The starting design is a 67-residue helical minibinder that lies against an mRNA interferase from Deinococcus, meeting it mainly with its third and fourth helices and its C-terminal tail.

Target sequence: MVIQRGDIWWVDLGEPVGSRPGFRRPVLVIQADSYNRSGLNTVLTAILSSKEVLANAPGNVLLEPEQTRLPKPSVVNVTSLQVVNKSEFLDYVHTLSLLDMRAVDAGLRLVLGL

Starting binder sequence: MKITAEEMLKLIDENELIKANPPMVKVLRILVEKKGDPQLAKEVLEAFIEEIAYGGKLSDEEVYLLN

Predicted complex (target, then binder):
Amino acid sequence: MVIQRGDIWWVDLGEPVGSRPGFRRPVLVIQADSYNRSGLNTVLTAILSSKEVLANAPGNVLLEPEQTRLPKPSVVNVTSLQVVNKSEFLDYVHTLSLLDMRAVDAGLRLVLGL
Amino acid sequence: MKITAEEMLKLIDENELIKANPPMVKVLRILVEKKGDPQLAKEVLEAFIEEIAYGGKLSDEEVYLLN
């Protein structure tokens, strides 16, 4: 299984805990490929949501089905970052374009203060 | 329900789920303080909470596809 930065995957997060979202969700891999290729068992991701109002949060990125290959418009929620075990990754969906990833990178820099 | 800027800032400061997420606090404050839109901030907060909390009441495959 090859997980790369910019990939969208379905993952199984289990039950929600505190502010951690649960259940089957699409995620965007934001972890650098040097870590993805390593023996590390975890992958840093951003949660995708079909709740379009979340696009109004500064830094979030609204993507259309043509960009994600998901059935609905989806918001990359840069305030909902999640460490996911590689064993929780289910199905590959699509890999975002470099242009779309630049927008995500800008949002991450905003919310993380980088 | 209409919320004032002062009420929304208080809600942000007092909500334990939001306090545990400093990036979300930052983006909500931008909506209230820079955009002057506390009602939009409330709607964003409610959507965020629904993604976390109501996911526990739906089947695994329904969380993303229902809204």

The structures and binding outcomes described here are all predictions, with no laboratory measurement behind them.

In binder helix 3, V27, I30 and L31 gather around target P58, while P23 and M24 cover target T79. Helix 4 places A47 against target K51 and L54, and its E51 forms salt bridges with target R25 and K51. In the tail, Y64 nestles among target W10, P26, L70 and P71. Each design below is made from, and compared with, the best one so far, called the template. Edits always refer to the binder.

The first design combines L45M and N67Q, and the modelled interface improves. Position 45, in helix 4, has no lasting target contact as either residue. At the tail's end, N67 hydrogen-bonds to target S50 and K72, whereas Q67 holds no steady partner, and binder Y64 also loses its contact with target W10. The contacts do not explain the gain, and neither edit can be credited alone. Both enter the template.

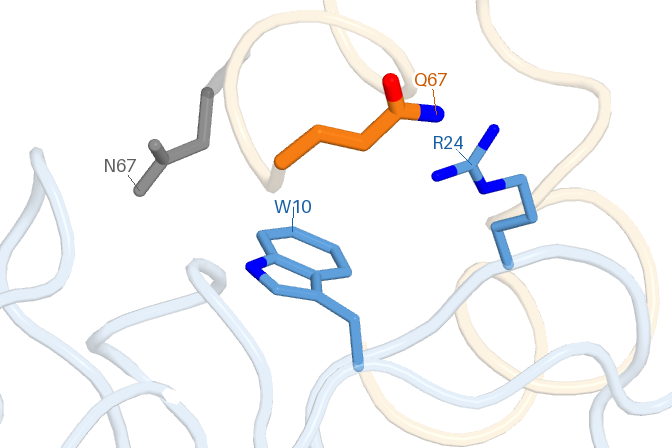
N67Q with target W10 and R24, the old binder overlaid on the new pose; in close-ups, old side chains are gray, new ones orange and target residues blue. Throughout, dashed lines are the polar contacts of just the one model drawn; the text follows the consensus of the predictions, so the two can differ.

I30W brings a large predicted loss. In helix 3, isoleucine rests against the ring of P58 in a target loop; with tryptophan, the binder finds no reliable placement. Both residues are hydrophobic, so the likely problem is the bulk and shape of the indole. The template keeps I30.

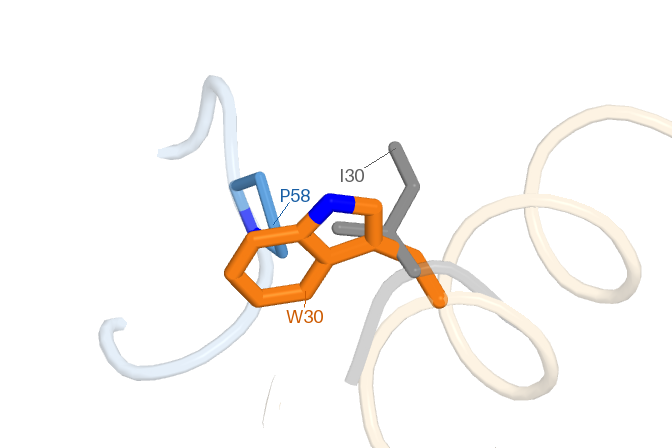
I30W beside target P58.

With K26H and L31H together, predicted affinity decreases sharply. In the template's helix 3, K26 donates a hydrogen bond to the backbone of target L110, and L31 lies against target P58. The variant's position on the target is uncertain. Histidine has less reach than lysine and is more polar than leucine, so either edit could be responsible. Neither is kept.

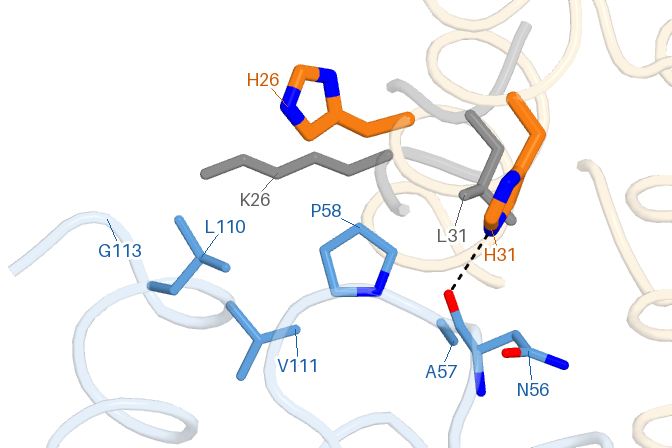
K26H and L31H near target N56, P58, L110 and V111.

Pairing E51S with I52M makes the modelled interface deteriorate badly. At the end of helix 4, E51 pairs with target R25 and K51 and hydrogen-bonds to target S49, while I52 leans on the target loop from S19 to P21. No dependable pose remains. Serine lacks glutamate's charge and length, a plausible cause, although the change in shape at position 52 may also count. Both edits are discarded.

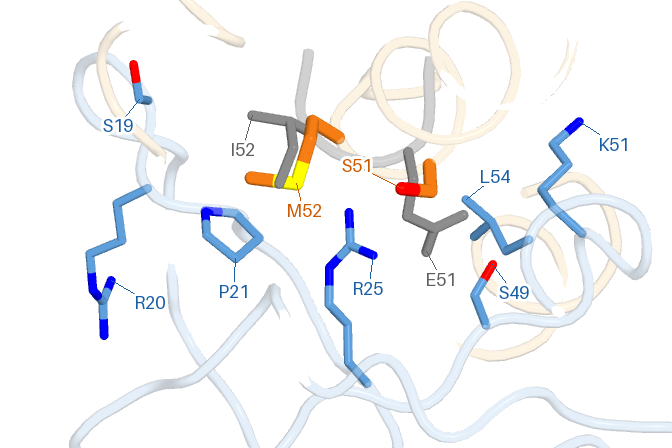
E51S and I52M with target S19, P21, R25, S49 and K51.

The design carrying E51Q and Q67V also shows a large predicted loss, with no clear binding arrangement. Glutamine preserves the size of E51 but cannot form its salt bridges to target R25 and K51. Because Q67 has no steady contact to lose, suspicion falls on the missing charge, though the pair does not prove it. The template is unchanged.

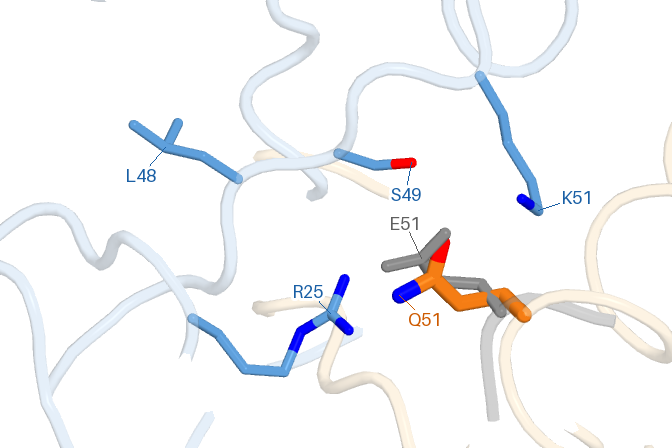
E51Q overlaid on the template's pose, with target R25, S49 and K51.

For A20P with Q67N, predicted affinity decreases steeply. A20, in helix 2, only grazes target S19, and the variant cannot be placed with confidence. Q67N restores the tail's original residue, which the starting design accommodates. Proline is therefore the likelier culprit, since it removes a backbone hydrogen-bond donor and can distort a helix. Neither edit is carried forward.

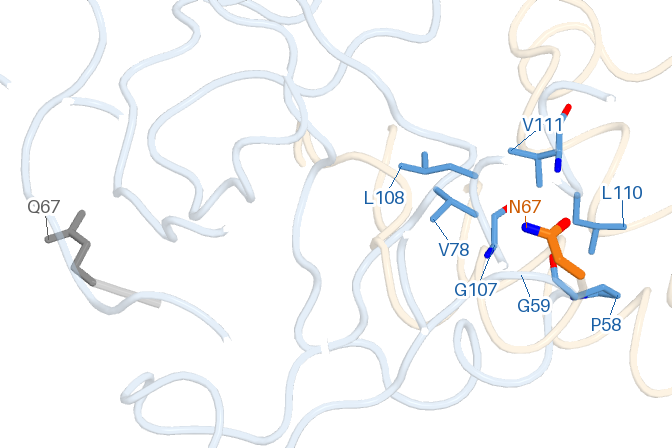
Q67N overlaid on the template's pose, with target P58, V78, L110 and V111.

L31I and F48Y together give a predicted loss. I31 still meets target P58, and Y48, in helix 4, skims target L54, N77, T79 and S80 as phenylalanine does. Elsewhere the binder even adds contacts, including a salt bridge from D60 to target R25. These changes do not account for the result, and they show that added contacts need not mean a better design. L31 and F48 stay.

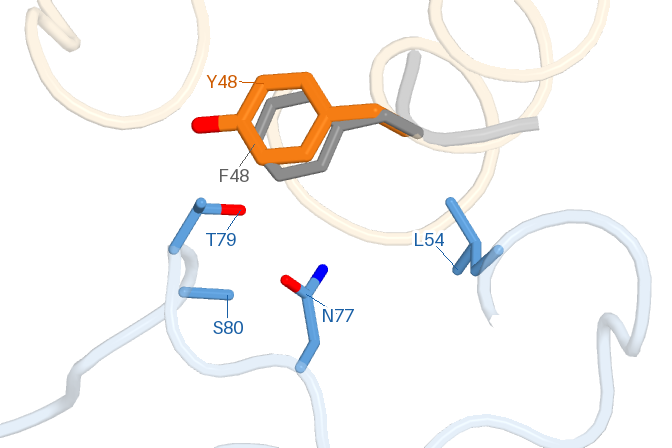
F48Y among target L54, N77, T79 and S80.

When K26R is combined with V27Y, the modelled interface deteriorates severely. In the template, K26 reaches the backbone of target L110 and V27 fits against target P58 and T79; the variant has no trustworthy pose. Arginine retains the positive charge, whereas tyrosine puts a large ring in a small residue's place. Crowding is a reasonable but unproven explanation, and both edits are dropped.

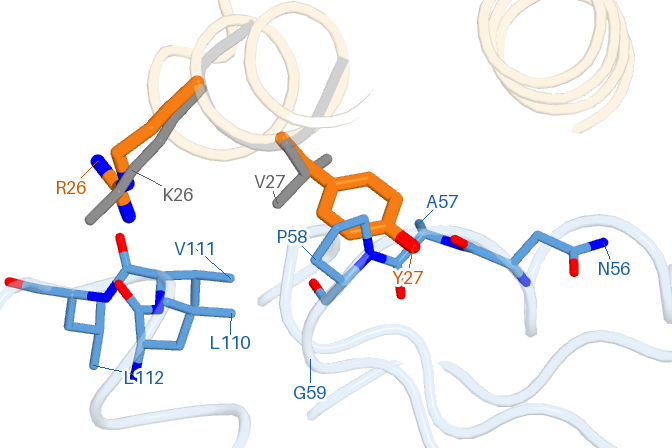
K26R and V27Y overlaid on the template's pose, with target A57, P58, L110 and V111.

A large predicted loss follows L40E with L65A. L40, in helix 4, lies against target N56, and L65, in the tail, brushes target P71 and K72. The edited binder has no well-defined position. One edit introduces charge at a packing contact and the other trims a hydrophobic side chain, but their effects cannot be separated. The template retains both leucines.

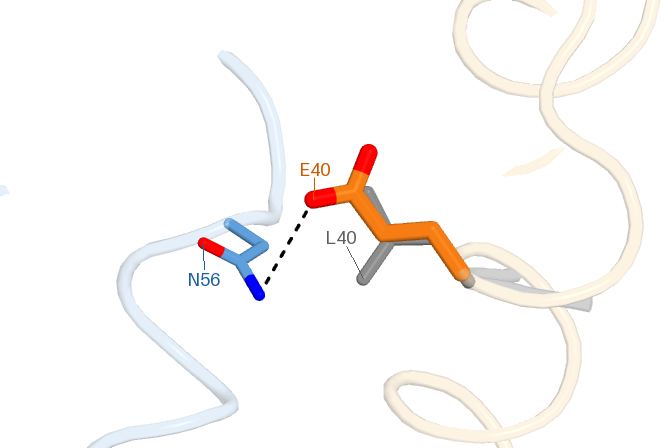
L40E beside target N56.

A47D alone makes predicted affinity decrease greatly. The alanine's methyl group points from helix 4 at L54 in a target helix, and with aspartate the pose becomes unreliable. Although the positive target K51 is nearby, the site probably has too little room or too little water for a carboxylate. A47 remains.

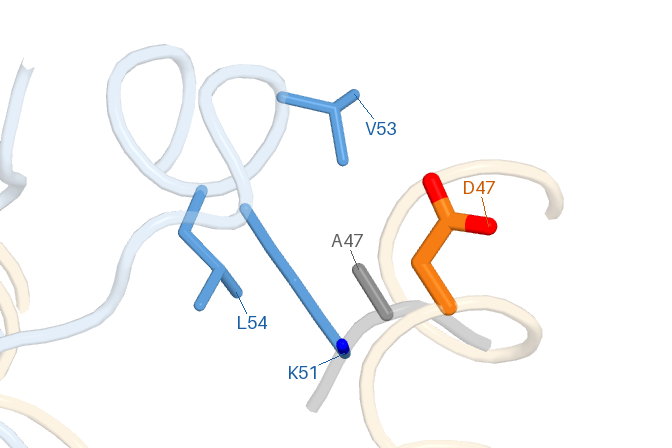
A47D overlaid on the template's pose, with target K51, V53 and L54.

With A53G, the modelled interface improves. In the loop after helix 4, alanine has no persistent target contact, and glycine only lightly meets target P16 and F23. The clearer changes are among its neighbours: the backbone of binder E51 now hydrogen-bonds to target R25, and that of binder I52 to the backbone of target G22. Binder V44 also meets target V53. Glycine's conformational freedom probably lets this turn settle closer to the target. G53 joins the template.

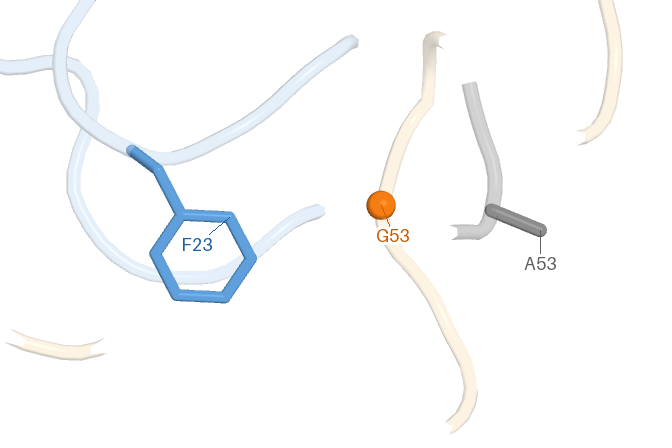
A53G near target F23.

A47L produces a large predicted loss. Alanine sits against target K51 and L54 in the template, but the leucine variant has no convincing placement. Since a charged and a hydrophobic replacement both fare poorly, size is the simplest shared explanation: helix 4 seems to pass too close to the target for a larger side chain. Alanine is kept.

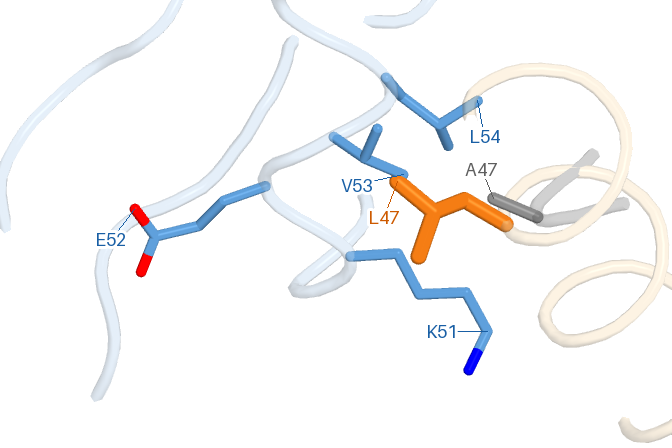
A47L overlaid on the template's pose, with target K51, V53 and L54.

Predicted affinity increases with M24Q. Methionine in helix 3 covers target T79; glutamine preserves that contact and adds a hydrogen bond to it. An amide on a side chain of similar length plausibly suits threonine, which has both a methyl and a hydroxyl group. Elsewhere, binder F48 gains contact with target L54 and binder Q67 bonds to the backbone of target S50, while binder V27 and V44 let go of target A57 and V53, respectively. Q24 becomes part of the template.

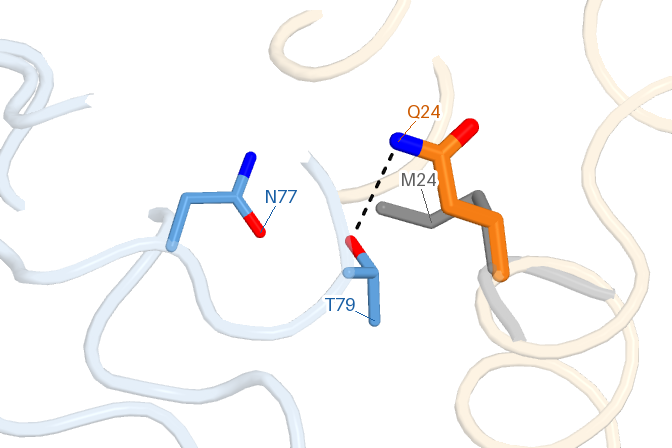
M24Q with target N77 and T79.

The modelled interface deteriorates markedly with E43W. This helix 4 glutamate makes only glancing contact with target V53, yet tryptophan leaves the binder without a settled pose. The old contact explains little; the large ring may clash, or the lost charge may matter. The edit is set aside.

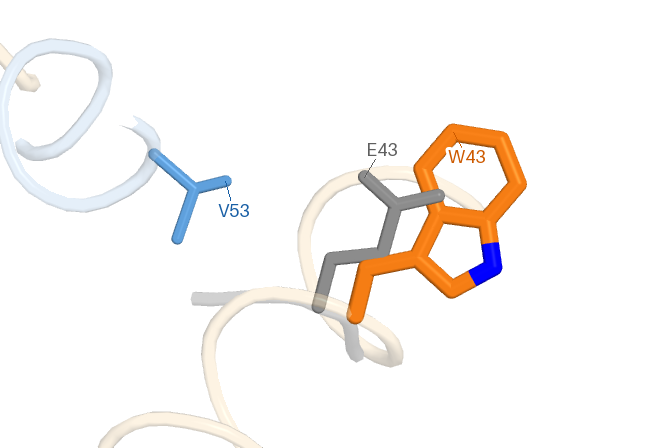
E43W overlaid on the template's pose, beside target V53.

L65N leaves predicted affinity essentially unchanged. In the tail, L65 hydrogen-bonds to target K72 through its backbone, while N65 has no stable contact. Binder E51 gains contact with target L54, but binder L17 loses target G18 and S19, and binder V63 loses target F23. The leucine side chain appears dispensable, though with no gain the template keeps it.

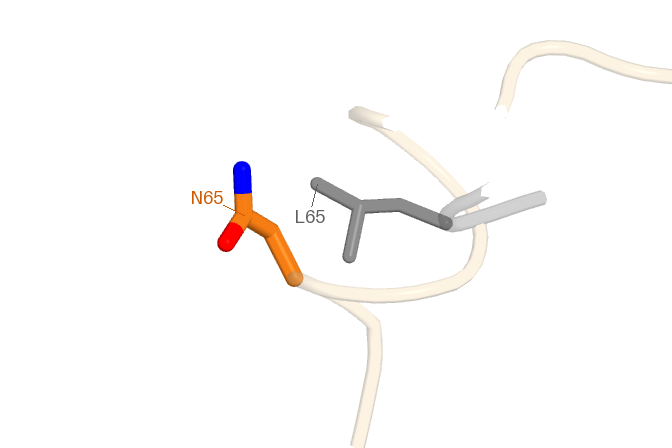
L65N with the old binder overlaid on the new pose and no target residue close enough to be drawn.

Combining L31Y with E51R gives a large predicted loss. In the template, L31 touches target P58, and E51 now lies against target S49, hydrogen-bonding to target N77 and, through its backbone, to target R25. The variant's placement is doubtful. Arginine brings positive charge toward an already basic patch, and tyrosine may crowd the proline; either could contribute. Both are left out.

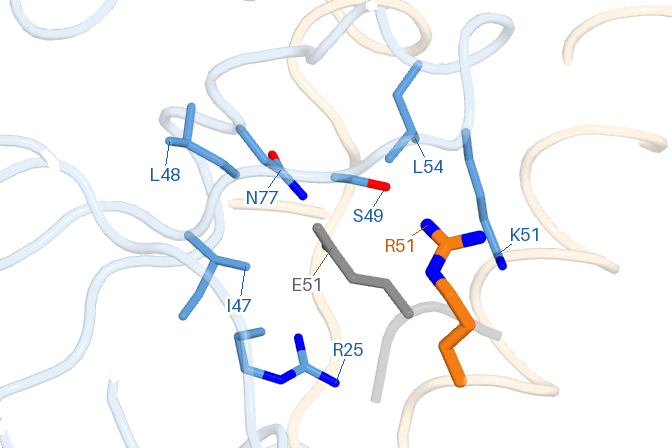
E51R overlaid on the template's pose, with target R25, S49, K51 and N77.

With V27T, predicted affinity decreases. Valine contacts target P58 and T79, whereas threonine meets target A57 instead. Along the same helix, I30 and L31 lose target P58, and K26 loses its bond to target L110. Threonine has nearly valine's shape, so exchanging a methyl for a hydroxyl appears enough to unseat this hydrophobic cluster. V27 is retained.

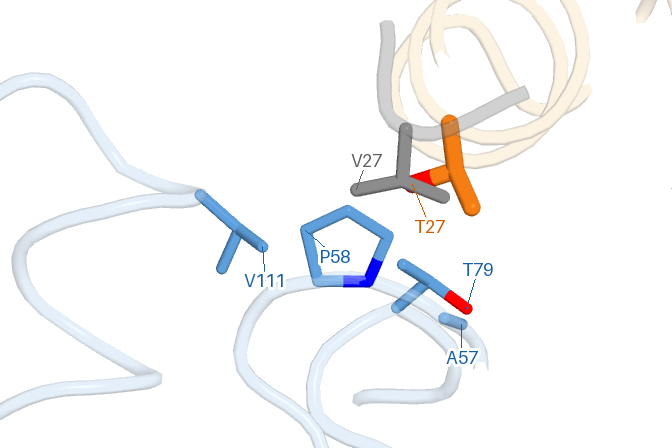
V27T among target A57, P58, T79 and V111.

E51L together with L58Y makes the modelled interface deteriorate greatly. L51 keeps the backbone bond to target R25 and rests against target R25 and I47, but gives up target S49 and the hydrogen bond to target N77. In the binder's loop, Y58 loses leucine's contact with target F23. Binder V63 also leaves F23, and binder L17 leaves target G18 and S19. New nonpolar packing apparently fails to offset these losses, which cannot be assigned to one edit. Neither is adopted.

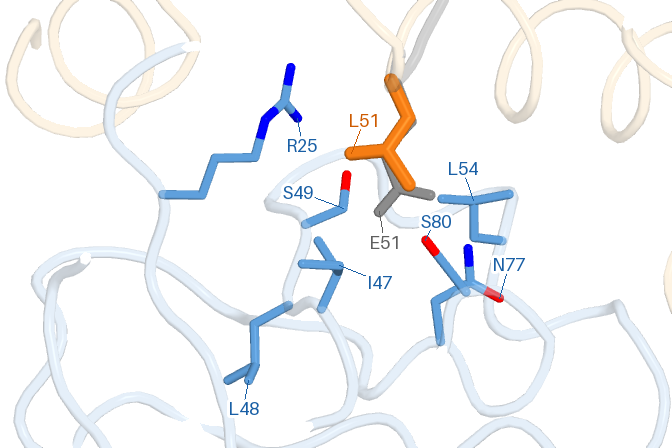
E51L with target R25, I47, S49 and N77.

The best design overall carries M24Q, L45M, A53G and N67Q. Its modelled interface is confidently placed and represents a large predicted gain over the start.

Final binder sequence: MKITAEEMLKLIDENELIKANPPQVKVLRILVEKKGDPQLAKEVMEAFIEEIGYGGKLSDEEVYLLQ

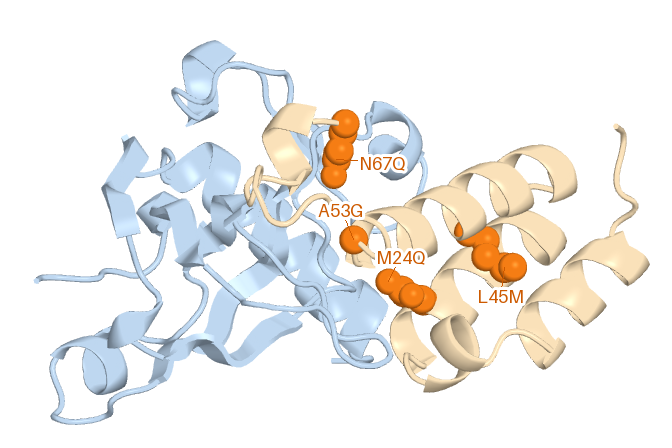
The whole final complex, with the target pale blue, the binder pale orange and side chains that differ from the start as orange spheres.

For this target, the predictions favor modestly sized aliphatic side chains around its P58, supplied by binder V27, I30 and L31. They favor glutamine at binder position 24 to both cover and hydrogen-bond to target T79, alanine at 47 against target L54, and glycine at 53 beside the backbone bonds to target G22 and R25. Glutamate at 51 suits the polar, basic patch around target R25, S49 and N77, although its unfavorable replacements all come with a second edit. The best model also uses binder K26 to reach the backbone of target L110, L58 and V63 to cover target F23, and Y64, never varied, to set an aromatic ring among target W10, P26, L70 and P71 while hydrogen-bonding to S74. The clearest things to avoid, by these predictions, are tryptophan at binder position 30 or 43, a polar side chain at 27, and added bulk or charge at 47.